Target, a DUF4224 domain-containing protein from an unclassified Stenotrophomonas: MNTPERRKPLDPALLREGLTPEQLKAVETLEYFGWSLRFVRRPLFRDPVPVLYDSTGSKYLVLNADGTLDESQTLKIRP

Starting nanobody (VHH), numbered sequentially along its chain: QLQLVESGGGLVQAGGSLRLSCTASGSTNFMGWFRQGPGKEREFVAYIVISDGSTYYADSVKGRFTISRDNAKNTLYLQMNSLKSEDTAVYYCAAIRNSPGSLINVWGKGTRVTVSS

The predicted pose of the binder on its target:
């Protein structure tokens, strides 16, 4: 749940910061199909790992640095 | 190269039904339907996740349209019931494939649906 001071979603531009060109293209494509970039894992010394959620928020897609889907993590139920 | 071929468009009276088909030349991860009405931008209609069969619909078509797929034939269907004049559009099949090194998005040429009052 949100804190009392924090109700806005993350700025879309901040979510896209540092994504590879291939990841940005994949995000655009998947957003056209109704998925939303909602979260980016940012491990130290590695490429960002964008996570897109379906329209219901119940399932997600995870992108590799080359913009392909990481099928080992994709379509899992949100924890 | 992945190719998509739509069929099944035509002229139908309001309240009627029509079934669109789209045959893919290869495997896909997601397949769906979009449409573009006269003077409008292309809009999402419905899509299906191939691996688990989950379906997603635009609010404007929920309860009237049903998306389905025959995996043996690599064919996507859109059953359109209770058609309205605002459903008049060119309907495009679209697919996404997770290929080695690239996420590929392809579109069919479209099939025209005209709903007369």
């Amino acid at each position: 749940m949100n804190t009392p001071e924090r109700r806005k979603p993350l700025d879309p531009a901040l979510l896209r910061e540092g994504l590879t060109p291939e990841q940005l293209k994949a995000v655009e494509t998947l957003e056209y199909f109704g998925w939303s970039l909602r979260f980016v894992r940012r491990p130290l010394f590695r490429d960002p790992v964008p996570v897109l959620y379906d329209s219901t928020g119940s399932k997600y897609l995870v992108l590799n640095a080359d913009g392909t889907l990481d099928e080992s993590q994709t379509l899992k139920i949100r924890p | 190269q992945l190719q998509l071929v739509e069929s099944g468009g035509g002229l139908v009276q309001a309240g009627g039904s029509l079934r669109l088909s789209c045959t893919a030349s290869g495997s896909t991860n997601f397949m769906g339907w979009f449409r573009q009405g006269p003077g409008k931008e292309r809009e999402f209609v419905a899509y299906i996740v191939i691996s688990d069969g989950s379906t997603y619909y635009a609010d404007s078509v929920k309860g009237r349209f049903t998306i389905s797929r025959d995996n043996a034939k690599n064919t996507l269907y859109l059953q359109m019931n209770s058609l309205k004049s605002e459903d008049t559009a060119v309907y495009y099949c679209a697919a996404i494939r997770n290929s080695p090194g690239s996420l590929i998005n392809v579109w069919g040429k479209g099939t025209r649906v005209t709903v007369s009052s």

All structures and binding effects described here are computed predictions, not measurements.

## Design 1: N98L

Is binding to the target preserved in the N98L variant?

Prediction: No, it is greatly reduced. In the starting design, binder N98 packs against target T68 and L69 and hydrogen-bonds to the L69 backbone and to E71. Leucine is similar in size, but its side chain cannot form these bonds, which may be why the variant has no reliable modelled pose. The starting design remains the running best.

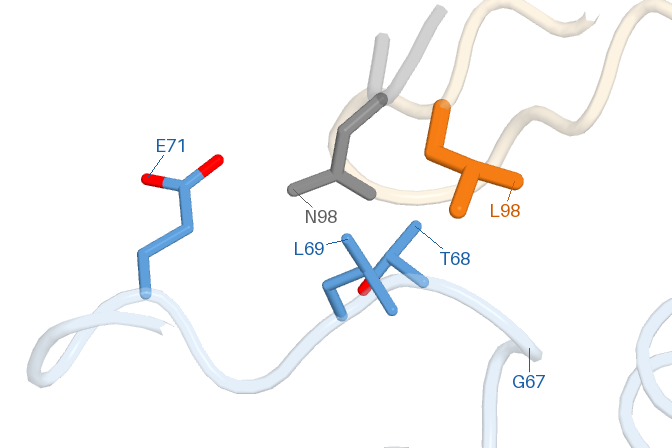
Binder mutation N98L, with the old side chain in gray, the new one in orange, and target G67, T68, L69 and E71 in blue. These views use one predicted model apiece and draw its polar contacts as dashes; the text follows the consensus of the predictions, so the two can differ.

## Design 2: V49I/D52G

Good or bad for binding: V49I/D52G?

Prediction: Bad. Binder V49 rests against target L75, and binder D52 forms a salt bridge with target K59. Isoleucine adds bulk, while glycine removes the negative charge. The variant cannot be placed with confidence, and either mutation could be responsible. Neither is kept.

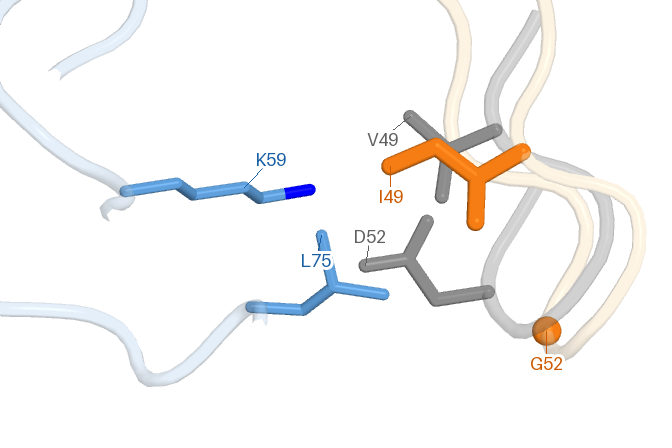
Binder mutations V49I/D52G beside target K59 and L75.

## Design 3: I96V

Does the I96V variant bind the target less or more avidly than the running best?

Prediction: About equally avidly. Valine touches target T29 and F33 just as isoleucine does, and binder N29 picks up a contact with target L69. A slightly smaller branched hydrophobic residue seems sufficient but offers no advantage, so the binder keeps I96.

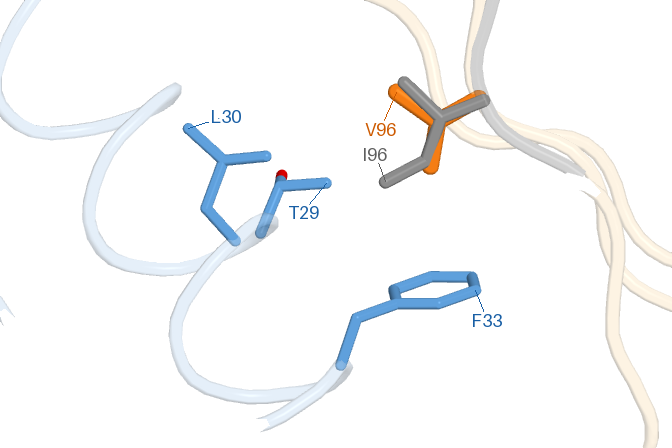
Binder mutation I96V with target T29, L30 and F33.

## Design 4: F30Y

What is the expected affinity change for the F30Y variant?

Prediction: A large decrease. Binder F30 sits among target L30, L61 and L69. Tyrosine adds only a hydroxyl, yet no dependable pose emerges. These leucines probably offer that group neither room nor a hydrogen-bond partner. The phenylalanine stays.

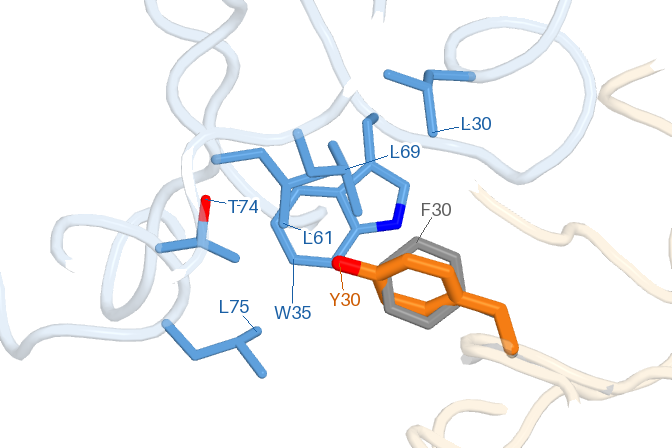
Binder mutation F30Y, laid onto the earlier design's pose, with target L30, W35, L61, L69, T74 and L75.

## Design 5: N98Q

Is the N98Q variant better, worse, or the same as the running best for binding the target?

Prediction: Worse. Glutamine keeps the amide but holds it one carbon farther out, and the variant's placement is uncertain. The hydrogen bonds to target L69 and E71 may depend on the shorter reach of asparagine, which is retained.

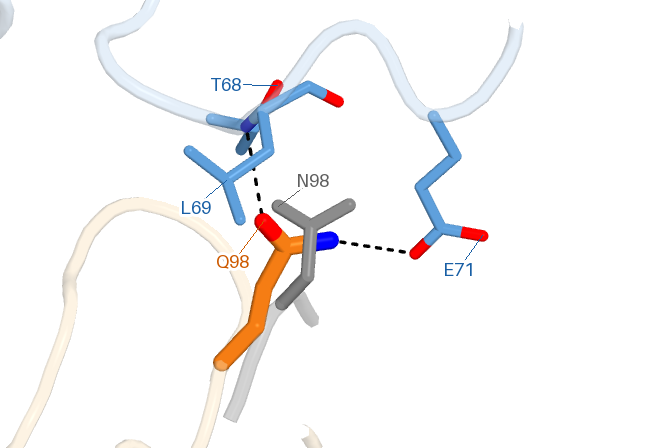
Binder mutation N98Q near target T68, L69 and E71.

## Design 6: L103N

Is binding to the target preserved in the L103N variant?

Prediction: No, it is reduced. Binder L103 lies against target A26, L30 and L69. A polar amide is probably a poor match for this nonpolar patch, though the variant yields no trustworthy structure to check. The mutation is dropped.

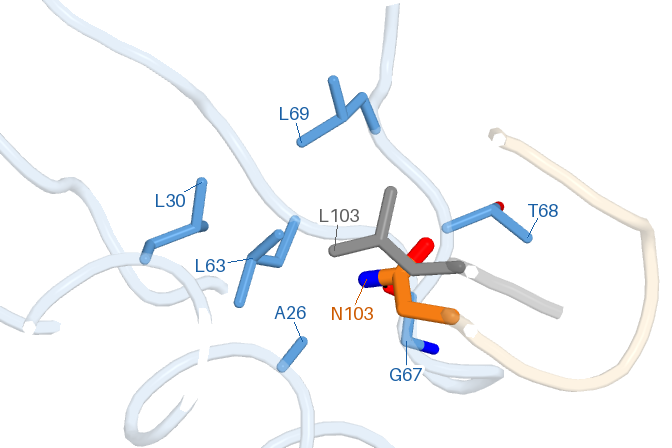
Binder mutation L103N with target A26, L30, L63, G67, T68 and L69.

## Design 7: N98Y

Good or bad for binding: N98Y?

Prediction: Very bad. No convincing bound arrangement is found. A bulky ring probably cannot reproduce the compact amide's hydrogen bonds to target L69 and E71, and it may crowd their loop. Binder N98 stays.

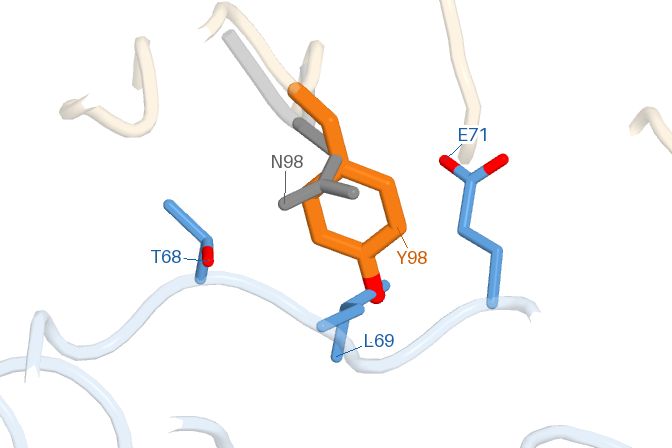
Binder mutation N98Y, laid onto the earlier design's pose, with target T68, L69 and E71.

## Design 8: S54T/G101K

Does the S54T/G101K variant bind less or more avidly than the running best?

Prediction: More avidly. Binder T54 keeps serine's hydrogen bond to target K59, and binder K101, like the glycine before it, only grazes target D66 and T68. Binder N98 stops packing against target T68. These contacts do not explain the gain. Lysine might be attracted to the acidic target D66, but neither mutation is tested alone. Both enter the running best.

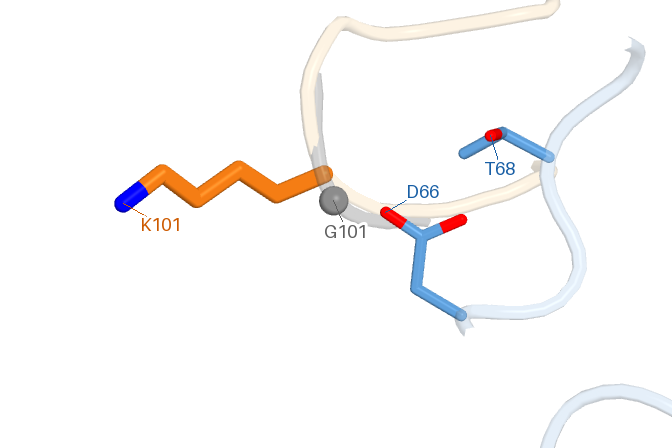
Binder mutation G101K near target D66 and T68.

## Design 9: F30I

What affinity change is expected for the F30I variant?

Prediction: A large decrease. In the running best, binder F30 contacts target L30, W35, L61, L69 and L75. Isoleucine is also hydrophobic, but its shorter, branched shape probably cannot fill the ring's space. The variant lacks a reliable pose and is set aside.

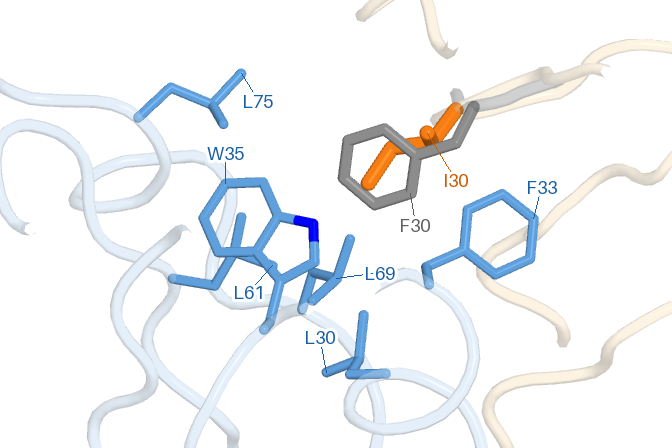
Binder mutation F30I among target L30, F33, W35, L61, L69 and L75.

## Design 10: F30I/S102G

Is F30I/S102G better, worse, or the same as the running best for binding?

Prediction: Far worse. Binder I30 touches target F33 and W35 but none of the leucines that phenylalanine reaches, while position 102 remains peripheral. Some new packing appears elsewhere, but binder Y47 loses its hydrogen bond to target W35, and binder Y56 loses its hold on target D54. Since F30I fares badly alone, it is the likely cause. Neither mutation is kept.

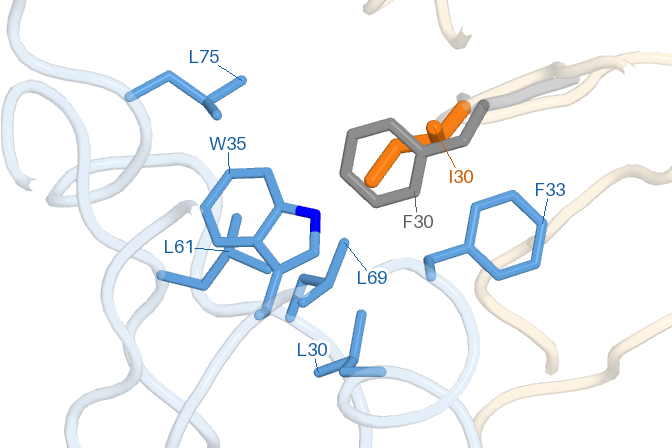
Binder mutation F30I in the double variant, with target L30, F33, W35, L61, L69 and L75.

## Design 11: N105L

Is binding to the target preserved in the N105L variant?

Prediction: Preserved and improved. Binder N105 packs only against target T29, whereas leucine also reaches target F33. Covering more of that aromatic ring with a nonpolar side chain plausibly outweighs a lost contact between binder F30 and target L69. N105L joins the running best.

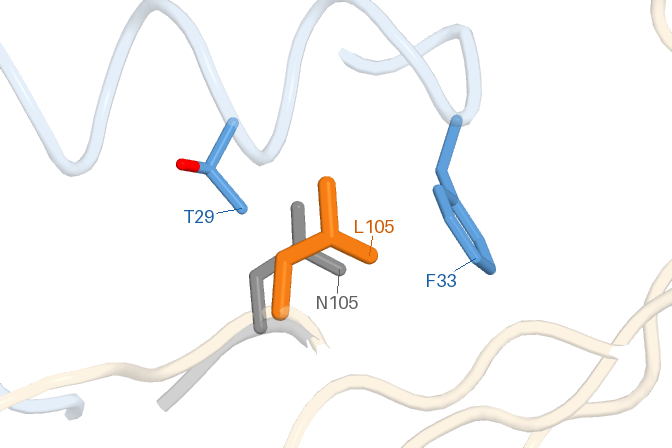
Binder mutation N105L beside target T29 and F33.

## Design 12: Y47M

Good or bad for binding: Y47M?

Prediction: Good. Binder Y47 packs against target F33 and hydrogen-bonds to its backbone and to target W35. Methionine gives up those bonds and packs against both residues, suggesting that a flexible nonpolar chain suits this aromatic pair. Binder F30 also regains target L69, and binder T54 now leans on target K59. Y47M is carried forward.

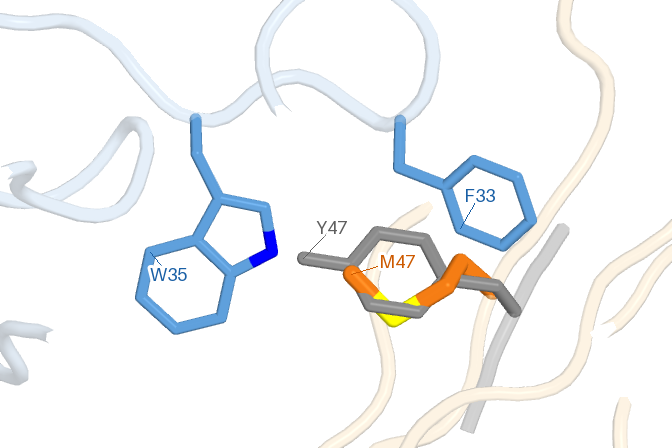
Binder mutation Y47M beside target F33 and W35.

## Design 13: M47G/Y56W

Does the M47G/Y56W variant bind less or more avidly than the running best?

Prediction: Less avidly. Glycine loses methionine's packing against target F33 and W35. Binder W56 reaches target W35 and the F33 backbone, but abandons tyrosine's hydrogen bond and packing with target D54. Binder F30 also loses target F33. The new contacts apparently fail to compensate, though the two mutations' effects cannot be separated. Both are dropped.

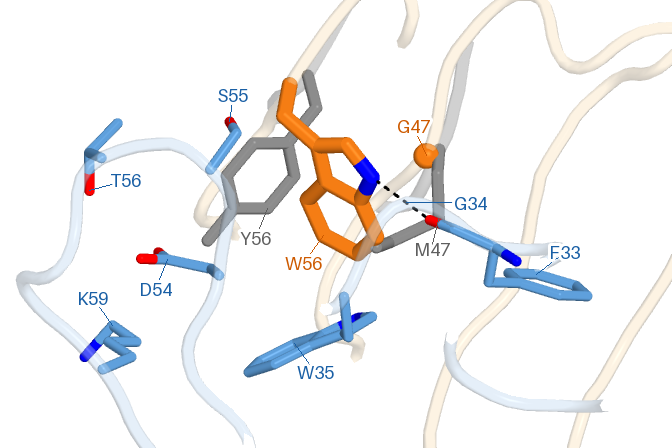
Binder mutations M47G/Y56W with target F33, G34, W35, D54, S55, T56 and K59.

## Design 14: D52T

What is the expected affinity change for the D52T variant?

Prediction: A decrease. Threonine trades the salt bridge with target K59 for packing against target L75. Other contacts shift both ways, with binder F30 losing target F33 and W35, and binder M47 also losing that tryptophan. The charge pair probably matters, which would fit V49I/D52G too. Binder D52 stays.

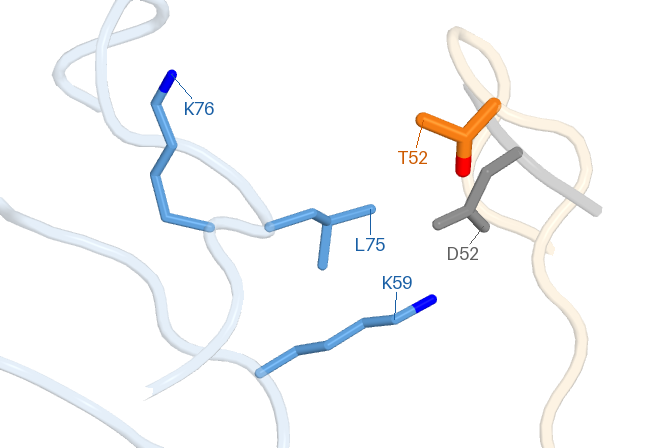
Binder mutation D52T near target K59, L75 and K76.

## Design 15: S102T

Is S102T better, worse, or the same as the running best for binding?

Prediction: About the same. Both residues merely brush target D66 and T68, so the added methyl group probably has little to engage. Binder T54 loses its packing against target K59 at no evident cost. The running best is unchanged.

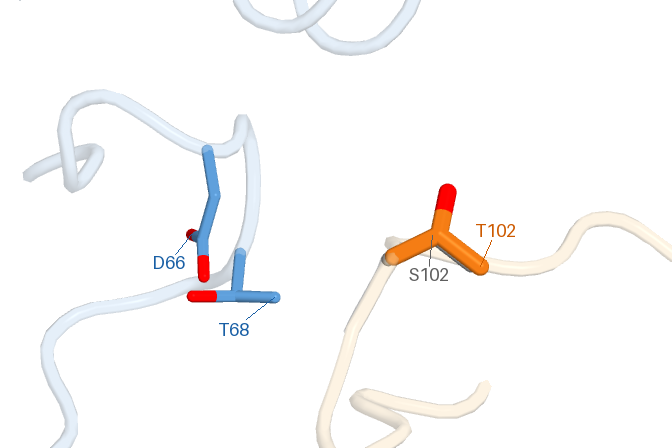
Binder mutation S102T near target D66 and T68.

## Design 16: L103A

Is binding to the target preserved in the L103A variant?

Prediction: No, it is greatly reduced. Alanine forms a backbone-to-backbone hydrogen bond with target G67 but forfeits leucine's packing against target A26, L30 and L69. Among other shifts, binder F30 loses target L69 and binder M47 loses target W35. Together with L103N, this suggests a need for both bulk and nonpolar character. The leucine is retained.

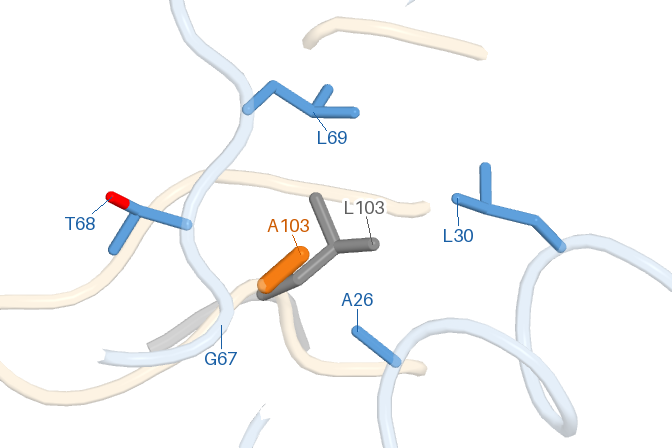
Binder mutation L103A with target A26, L30, G67, T68 and L69.

## Design 17: S99Q

Good or bad for binding: S99Q?

Prediction: Neither good nor bad. Serine and glutamine each make only glancing contact with target T68, so the longer polar chain seems to find no partner. The mutation is not adopted.

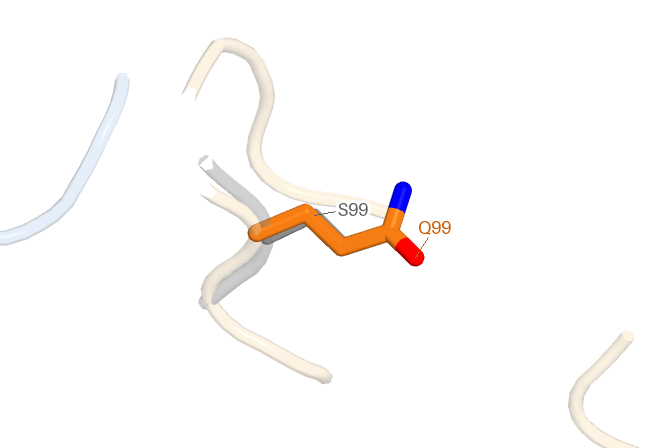
Binder mutation S99Q, with no target residue close enough to be drawn.

## Design 18: I96N

Does the I96N variant bind less or more avidly than the running best?

Prediction: Much less avidly. Asparagine scarcely meets target T29 and F33, where isoleucine packs. Despite some new contacts elsewhere, binder N29 loses its hydrogen bond to target E71, and binder F30 and M47 both lose target W35. A polar group here appears to unsettle the hydrophobic interface. Binder I96 stays.

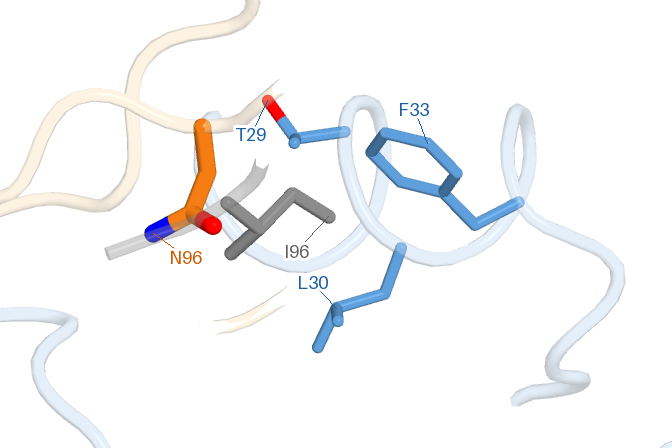
Binder mutation I96N with target T29, L30 and F33.

## Design 19: I96W

What affinity change is expected for the I96W variant?

Prediction: A large decrease. The variant has no well-defined position on the target. Tryptophan is hydrophobic but probably too large for the space beside target T29 and F33 that accepts isoleucine or valine. The mutation is discarded.

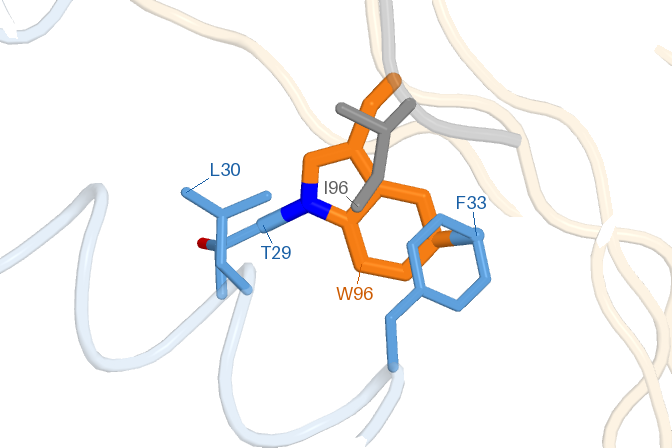
Binder mutation I96W with target T29, L30 and F33.

## What this target wants from a binder

The best design overall carries Y47M/S54T/G101K/N105L. It is predicted to bind far better than the starting nanobody, and its interface is modelled with confidence.

Final sequence: QLQLVESGGGLVQAGGSLRLSCTASGSTNFMGWFRQGPGKEREFVAMIVISDGTTYYADSVKGRFTISRDNAKNTLYLQMNSLKSEDTAVYYCAAIRNSPKSLILVWGKGTRVTVSS

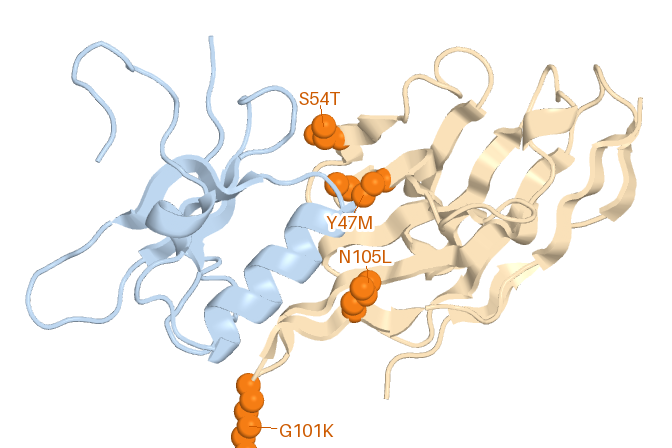
The whole final complex, with the target in pale blue, the binder in pale orange, and side chains that differ from the start as orange spheres.

The predictions favor closely fitted nonpolar side chains over the target's helical face, from A26 to F33, and its neighboring W35, L61 and L69. On the binder, that means phenylalanine at 30, leucine at 103, isoleucine or valine at 96, methionine at 47 and leucine at 105. Binder F34, A94 and W107 add packing around target Y32 and F33, but are never varied.

Around this core, the predictions favor specific polar partners: a short amide at binder 98 for target E71 and the L69 backbone, and aspartate at binder 52 for target K59. Binder N29, T54 and Y56 supply further hydrogen bonds, to target E71, K59 and D54 respectively. S54T/G101K is supported only as a pair, and the polar swaps at the peripheral positions 99 and 102 make little difference.

The changes to avoid, by these predictions, are adding a hydroxyl or removing the ring at binder 30, putting a polar residue at 96 or 103, greatly enlarging 96, shrinking 103, replacing the asparagine at 98, and removing the charge at 52.